Biochemist: The site on this DinB-like domain-containing protein is mostly helical, with greasy side chains lying among charged ones. How does a 66-residue minibinder cover the first kind while satisfying the second?

The target: MSDANDQIPSGEIVPDDKDWTWTLTRPCPECGFEASAVGPELVPGSIAVLTRPWAKVLARADVRDRPAPGVWSALEYACHVRDVCALFAERTRLMLTEQSPRFANWDQDATAIEKSYRRADPDVVAGELAAAAQAYVESYAGVSGEQWDRPGVRSNGSEFTVLTLGQYGLHDLAHHLWDVRAAH

The starting binder: SYAFLYKLYEIAVDLVEDGEYTLTQLYYWKEGLKQIIKIVKHPEFKEGLKKLYEEVVKLKNEMEAQ

This is the structural model for those sequences.
């Protein structure tokens, strides 16, 4: 058995793919994400813009098809985006209500196996993703002033503010639209 | 550079044209567009942003009236 192999991208793996914090300081050469372009006032609107196209992606006839061995299907990416939205909404809420909360690293590959992304129902995922995206947008409701600077720390040592966590999450959302050819 | 902002703009235009939005989405799009319009200097992009802003406001008002 090798369900883990079903999620490994084909071709080369960039050594720092698992830590995308460098995108907070440089444009992503693949999806074009640019953290410096997204200030506080743009974060929730950008989440809403970058998550809405998944409704059409999940309606594709080939939504379950992996384009190559080791490359996720659009369905698997949609499940991932749903779970990113839920996780980041919760982390944002904690950073707004707790003093410098600490977060475990999230193993997205293990989650994809545990939740059987490959076998998910696209119609169910569409509803779940829409709800998770709504919650993520709403986690920024009313955020103002110094709240944007409130800190949080991942267990690997990465430090975030409410703003930079939002920018970091936005890269994931933008990048996966690029992965499924839904943004150009 | 405006490259990423332009990508966001293009996606939003498509979503508006397709009728794919909720009241909450329109609210946050409106707020974001106000800020982008302030910073973009490129005349044609700025004009496109203003037109999108006006349409988003119109749609939001119509949805609230229903």
């Amino acid at each position: 058995m090798s369900d883990a192999n079903d999620q490994i991208p084909s071709g080369e793996i960039v050594p720092d793919d698992k830590d995308w914090t460098w995108t907070l300081t440089r444009p992503c050469p693949e999806c074009g994400f640019e953290a410096s372009a997204v200030g506080p006032e743009l974060v929730p609107g950008s989440i809403a813009v970058l998550t809405r196209p998944w409704a059409k992606v999940l309606a594709r006839a080939d939504v379950r098809d992996r384009p190559a061995p080791g490359v996720w299907s659009a369905l698997e990416y949609a499940c991932h985006v749903r779970d990113v939205c839920a996780l980041f909404a919760e982390r944002t809420r904690l950073m707004l209500t707790e003093q410098s909360p600490r977060f475990a690293n999230w193993d997205q590959d293990a989650t994809a196996i545990e939740k059987s992304y490959r076998r998910a129902d696209p119609d169910v995922v569409a509803g779940e993703l829409a709800a998770a995206a709504q919650a993520y947008v709403e986690s920024y409701a009313g955020v103002s002033g110094e709240q944007w600077d409130r800190p949080g720390v991942r267990s690997n040592g990465s430090e975030f503010t409410v703003l930079t966590l939002g920018q970091y999450g936005l890269h994931d959302l933008a990048h996966h639209l690029w992965d499924v050819r839904a943004a150009h | 550079s405006y490259a990423f902002l332009y990508k966001l703009y293009e996606i939003a235009v498509d979503l508006v044209e397709d009728g794919e939005y909720t009241l909450t989405q329109l609210y946050y799009w409106k707020e974001g567009l106000k800020q982008i319009i302030k910073i973009v200097k490129h005349p044609e992009f700025k004009e496109g942003l203003k037109k999108l802003y006006e349409e988003v406001v119109k749609l939001k008002n119509e949805m609230e009236a229903q």

Structural biologist: Its first helix lies against target Phe33, Val38, Val49 and Leu50, and its second against target Leu42, Pro44 and Val137. Acidic binder residues pair with target Arg52 and Lys56. All structures and binding outcomes here are computed, not measured.

Biochemist: Take p.Ser1Tyr/p.Gly32His. Binder Ser1, in a loop, grazes target Glu34, and binder Gly32, in the second helix, grazes target Glu41 and Leu42. Would binding be unaffected?

Structural biologist: No, predicted binding drops sharply, and the mutant has no reliable placement. Histidine may crowd a spot where the helix passes close to the target, but the two changes can't be separated.

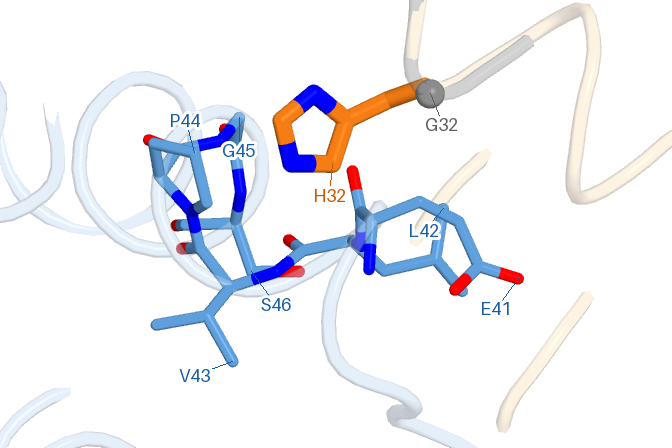
The p.Gly32His change laid onto the baseline pose near target Glu41, Leu42 and Gly45, with the old residue gray, the new one orange and the target blue. The close-ups each come from a single predicted structure, whose polar contacts are dashed; the text follows the consensus of the predictions, so the two can differ.

Biochemist: In p.Leu8Gly/p.Tyr21Arg, binder Leu8 of the first helix rests on target Val49 and Leu50, while the loop's Tyr21 just brushes target Arg52. Does this mutant bind more tightly than the baseline?

Structural biologist: No, far less tightly in the prediction, with no dependable pose. Glycine removes a hydrophobic side chain and tends to loosen helices, and the added arginine could repel target Arg52. Either may contribute.

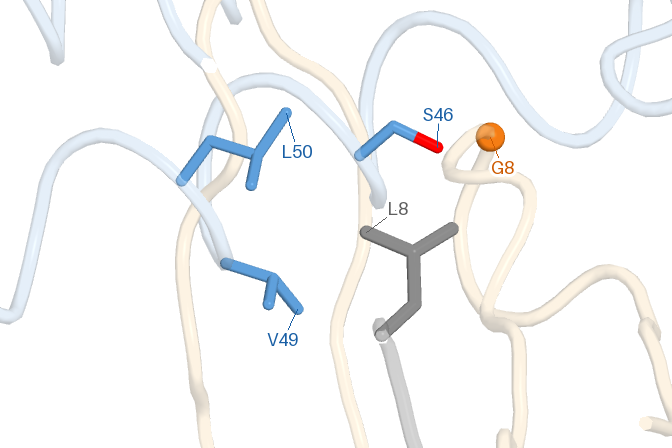
The p.Leu8Gly change laid onto the baseline pose beside target Ser46, Val49 and Leu50.

Biochemist: Is p.Phe4Leu/p.Lys7Arg an upgrade or a downgrade? In the binder's first helix, Phe4 sits against target Phe33, Val38 and Ala174, and Lys7 hardly reaches target Cys31, Gly32 and His184.

Structural biologist: A large predicted downgrade, leaving the binder's position uncertain. Leucine may fill that hydrophobic patch less well than a flat ring, though the arginine could share the blame.

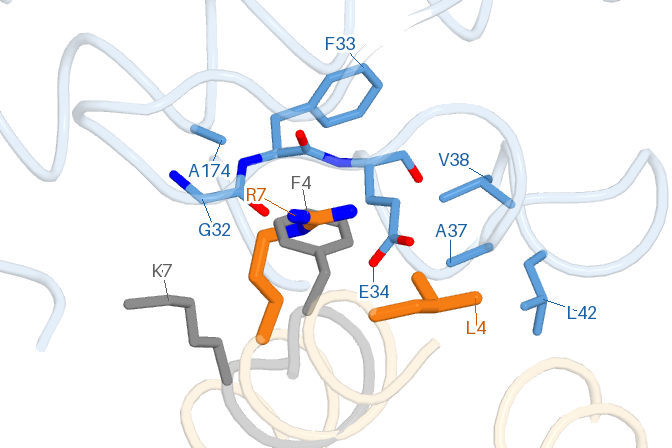
The p.Phe4Leu/p.Lys7Arg changes laid onto the baseline pose, with target Phe33, Val38 and Ala174.

Biochemist: Binder Ile36, in the second helix, leans on target Leu42. Does p.Ile36Met compromise binding?

Structural biologist: No, it's a predicted improvement, and becomes the baseline. Met36 keeps the contact with target Leu42, and binder Leu15 now also meets target Val49. A longer, flexible side chain without isoleucine's branch near the backbone may let both helices settle more closely.

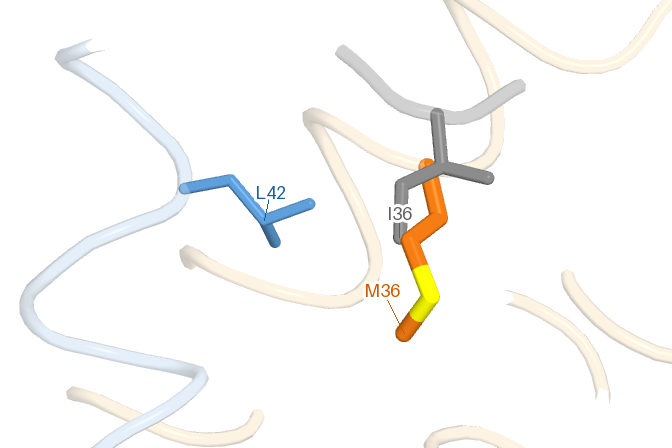
The p.Ile36Met change beside target Leu42.

Biochemist: Would p.Leu5Trp/p.Thr24Arg be a stronger or weaker candidate? Binder Leu5, in the first helix, contacts target Ala37, and Thr24, in the second, contacts target Gln134.

Structural biologist: Much weaker, the prediction suggests, and no convincing complex emerges. Both replacements are considerably larger, so crowding is plausible at either place.

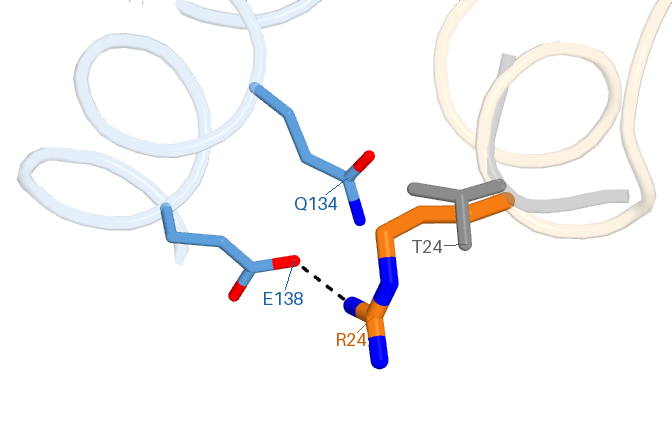
The p.Thr24Arg change near target Gln134 and Glu138.

Biochemist: In the baseline, binder Lys7 hydrogen-bonds to the backbone of target His184, and the backbone of Glu20, in the binder's loop, bonds to target Arg52. Is p.Lys7Arg/p.Glu20Asn likely to hurt?

Structural biologist: Yes, it's predicted to hurt badly. Arg7 lies against target Ala183 instead of making that bond, while Asn20 keeps the backbone link. Binder Tyr28 also loses its hydrogen bond and packing with target Glu138. Those losses may matter, as may removing a negative charge near target Arg52, but neither change is tested alone.

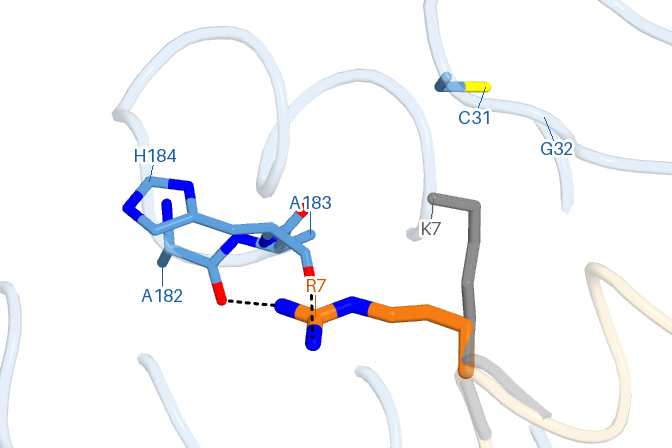
The p.Lys7Arg change near target Cys31, Gly32, Ala183 and His184.

Biochemist: Binder Leu8 touches target Ser46, Val49 and Leu50 in this baseline. Is it true that p.Leu8Val would leave binding as it is?

Structural biologist: No, modelled binding falls steeply. Val8 reaches only target Val49. Binder Phe4 picks up target Leu50 and binder Ala12 meets target Val49, but binder Leu15 loses target Pro53 and binder Trp29 loses target Arg52. Valine seems too short to span the patch, so the interface shifts.

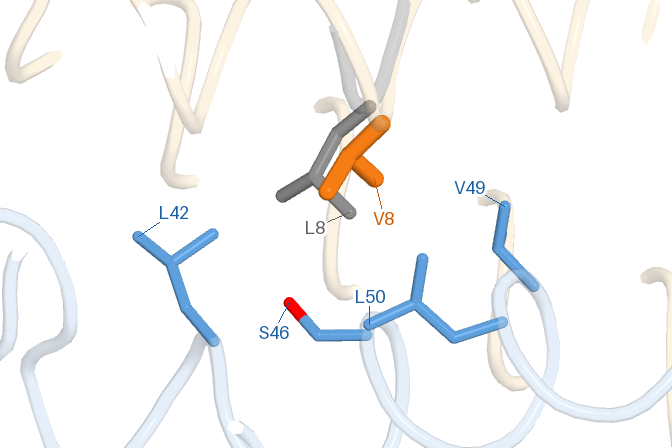
The p.Leu8Val change among target Ser46, Val49 and Leu50.

Biochemist: Does p.Ala12Thr/p.Met36Leu bind more tightly than the baseline? Binder Ala12, in the first helix, skims target Val49, and binder Met36 rests on target Leu42.

Structural biologist: No, it's expected to bind far less tightly, and its pose is unresolved. Leucine may lack methionine's reach and flexibility, while threonine adds bulk within a helix. This pair alone can't tell us which matters.

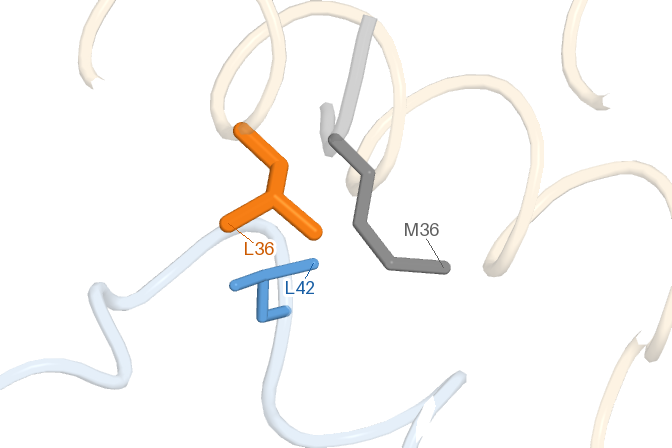
The p.Met36Leu change beside target Leu42.

Biochemist: What about p.Phe4Ile alone, where the binder's ring meets target Phe33, Val38 and Ala174? Upgrade or downgrade?

Structural biologist: A severe computed downgrade, with no trustworthy placement. Here the loss belongs to a single change. Being hydrophobic apparently isn't enough, and the ring's size and shape probably count.

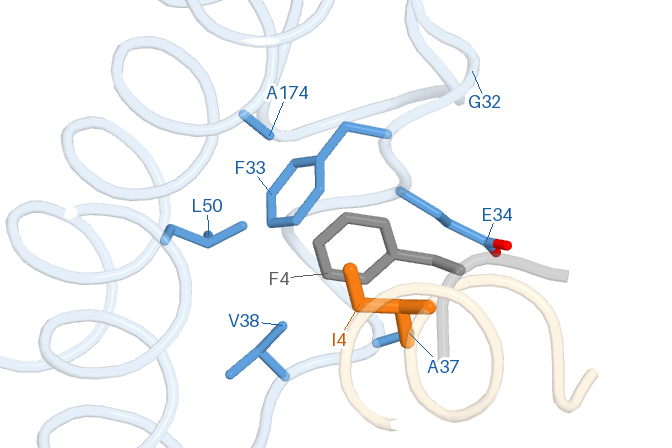
The p.Phe4Ile change near target Phe33, Val38 and Ala174.

Biochemist: Binder Gln35, in the second helix, lies across target Glu41 and Leu42. Does p.Gln35Arg compromise binding?

Structural biologist: Yes, predicted binding is worse, though not drastically. Arg35 keeps both contacts and adds a salt bridge to target Glu41, so the contacts don't explain the loss. Perhaps the bridge fails to repay the cost of shedding water and immobilizing a long side chain.

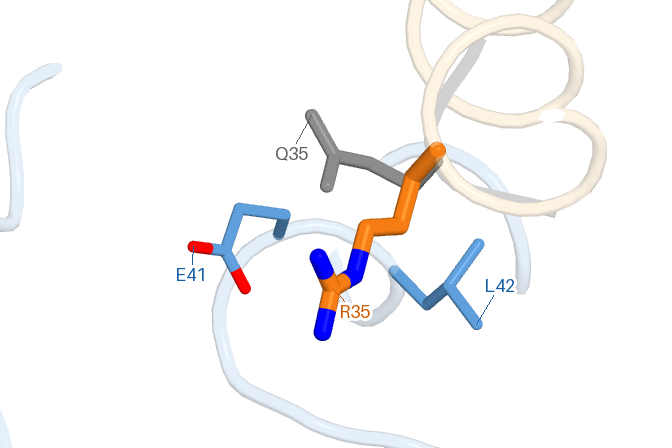
The p.Gln35Arg change beside target Glu41 and Leu42.

Biochemist: Consider p.Leu8Pro, at the binder leucine covering target Ser46, Val49 and Leu50. Stronger or weaker?

Structural biologist: Far weaker by prediction, and the binder finds no clear pose. Proline lacks the backbone hydrogen a helix needs and, like glycine and valine, lacks leucine's reach. Both defects probably contribute.

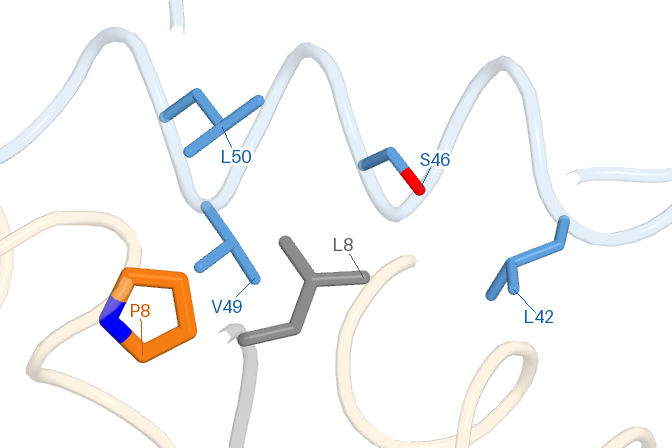
The p.Leu8Pro change laid onto the baseline pose near target Ser46, Val49 and Leu50.

Biochemist: Binder Leu5 contacts target Ala37. Binder Tyr28, in the second helix, lies on target Pro44, Val137 and Glu138, and hydrogen-bonds to that glutamate. Would p.Leu5Ala/p.Tyr28Phe hurt the interaction?

Structural biologist: Yes, the predicted damage is heavy, and the arrangement becomes uncertain. Alanine offers less hydrophobic surface, and phenylalanine has no hydroxyl to donate to target Glu138. Either or both could be responsible.

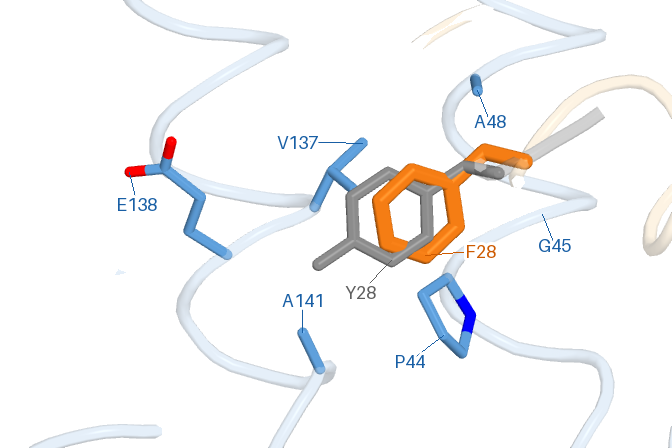
The p.Tyr28Phe change near target Pro44, Val137 and Glu138.

Biochemist: Would p.Leu5Phe, replacing only the binder leucine on target Ala37, leave binding unaffected?

Structural biologist: No, computed binding drops a long way. Phe5 touches target Ala37 and also Leu42, but binder Phe4 trades target Ala174 for Leu50, and binder Leu15 loses target Val49 and Pro53. The ring appears to push the first helix out of place. With the paired tryptophan and alanine mutants, this suggests leucine is about the size that fits.

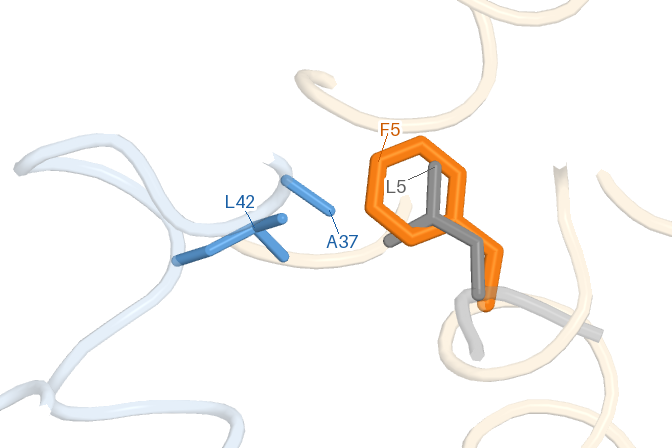
The p.Leu5Phe change beside target Ala37 and Leu42.

Biochemist: In the binder's first helix, Glu10 has no lasting contact with the target, and Ala12 only skims target Val49. Does p.Glu10Leu/p.Ala12Thr bind more tightly than the baseline?

Structural biologist: Yes, more tightly in the prediction, so both changes enter the baseline. Leu10 rests on target His184, while Thr12 still only skims target Val49. Binder Lys7 and Ile11 gain packing against that histidine, and binder Asp14 hydrogen-bonds to it. Leucine may help enclose the ring, though its contribution isn't isolated. Since Thr12 is tolerated here, Leu36 looks the likelier culprit in the earlier pair.

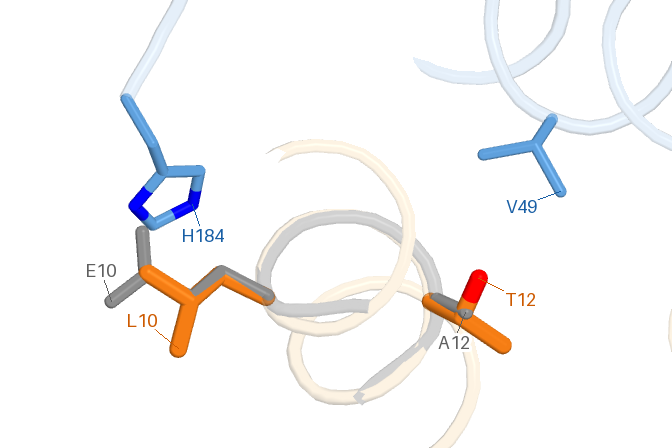
The p.Glu10Leu/p.Ala12Thr changes with target Val49 and His184.

Biochemist: Binder Phe4 still sits on target Phe33, Val38 and Ala174. Is p.Phe4Met an upgrade or a downgrade?

Structural biologist: A major downgrade, as modelled. Met4 keeps target Phe33 and meets Ala37, but misses Val38 and Ala174. Binder Ile39 gains target Leu42, while binder Lys7 loses packing on target His184 and binder Asp18 loses packing on target Lys56. Like leucine and isoleucine, methionine seems unable to stand in for the broad ring.

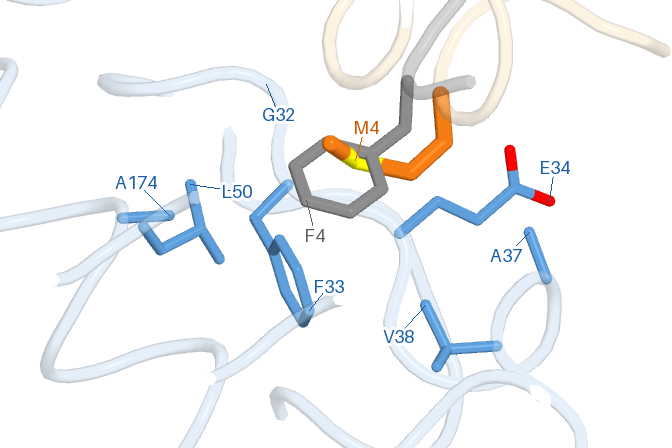
The p.Phe4Met change near target Phe33, Ala37, Val38 and Ala174.

Biochemist: Which design comes out best overall?

Structural biologist: The one carrying p.Glu10Leu/p.Ala12Thr/p.Ile36Met. It is predicted to bind far better than the start, with a confidently modelled interface.

Its sequence: SYAFLYKLYLITVDLVEDGEYTLTQLYYWKEGLKQMIKIVKHPEFKEGLKKLYEEVVKLKNEMEAQ

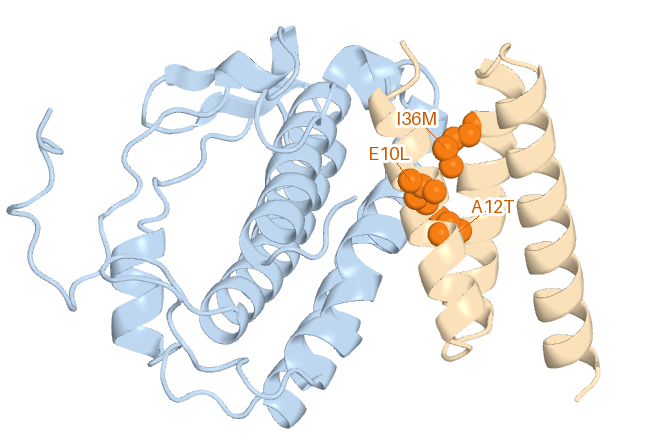
The whole final complex, with the target pale blue, the binder pale orange and the side chains that differ from the start as orange spheres.

Biochemist: So what does this target want from a binder?

Structural biologist: The predictions favor closely fitted hydrophobic side chains: Phe4 on target Phe33, Val38 and Ala174, Leu5 on target Ala37, Leu8 on target Leu50, and flexible Met36 on target Leu42. Binder Ile11, Leu15 and Trp29 cover target Val49, and the favored design surrounds target His184 with binder Lys7, Leu10, Ile11 and Asp14.

It also keeps polar partners, on less direct evidence: binder Tyr28 for target Glu138, binder Asp18 for target Lys56, and binder Gln25 and the Glu20 backbone for target Arg52. On the binder, the predictions argue against aliphatic replacements at position 4, larger rings at 5, short or helix-breaking residues at 8, and arginine in place of the neutral glutamine at 35. An extra contact or salt bridge is not enough to make a change worthwhile.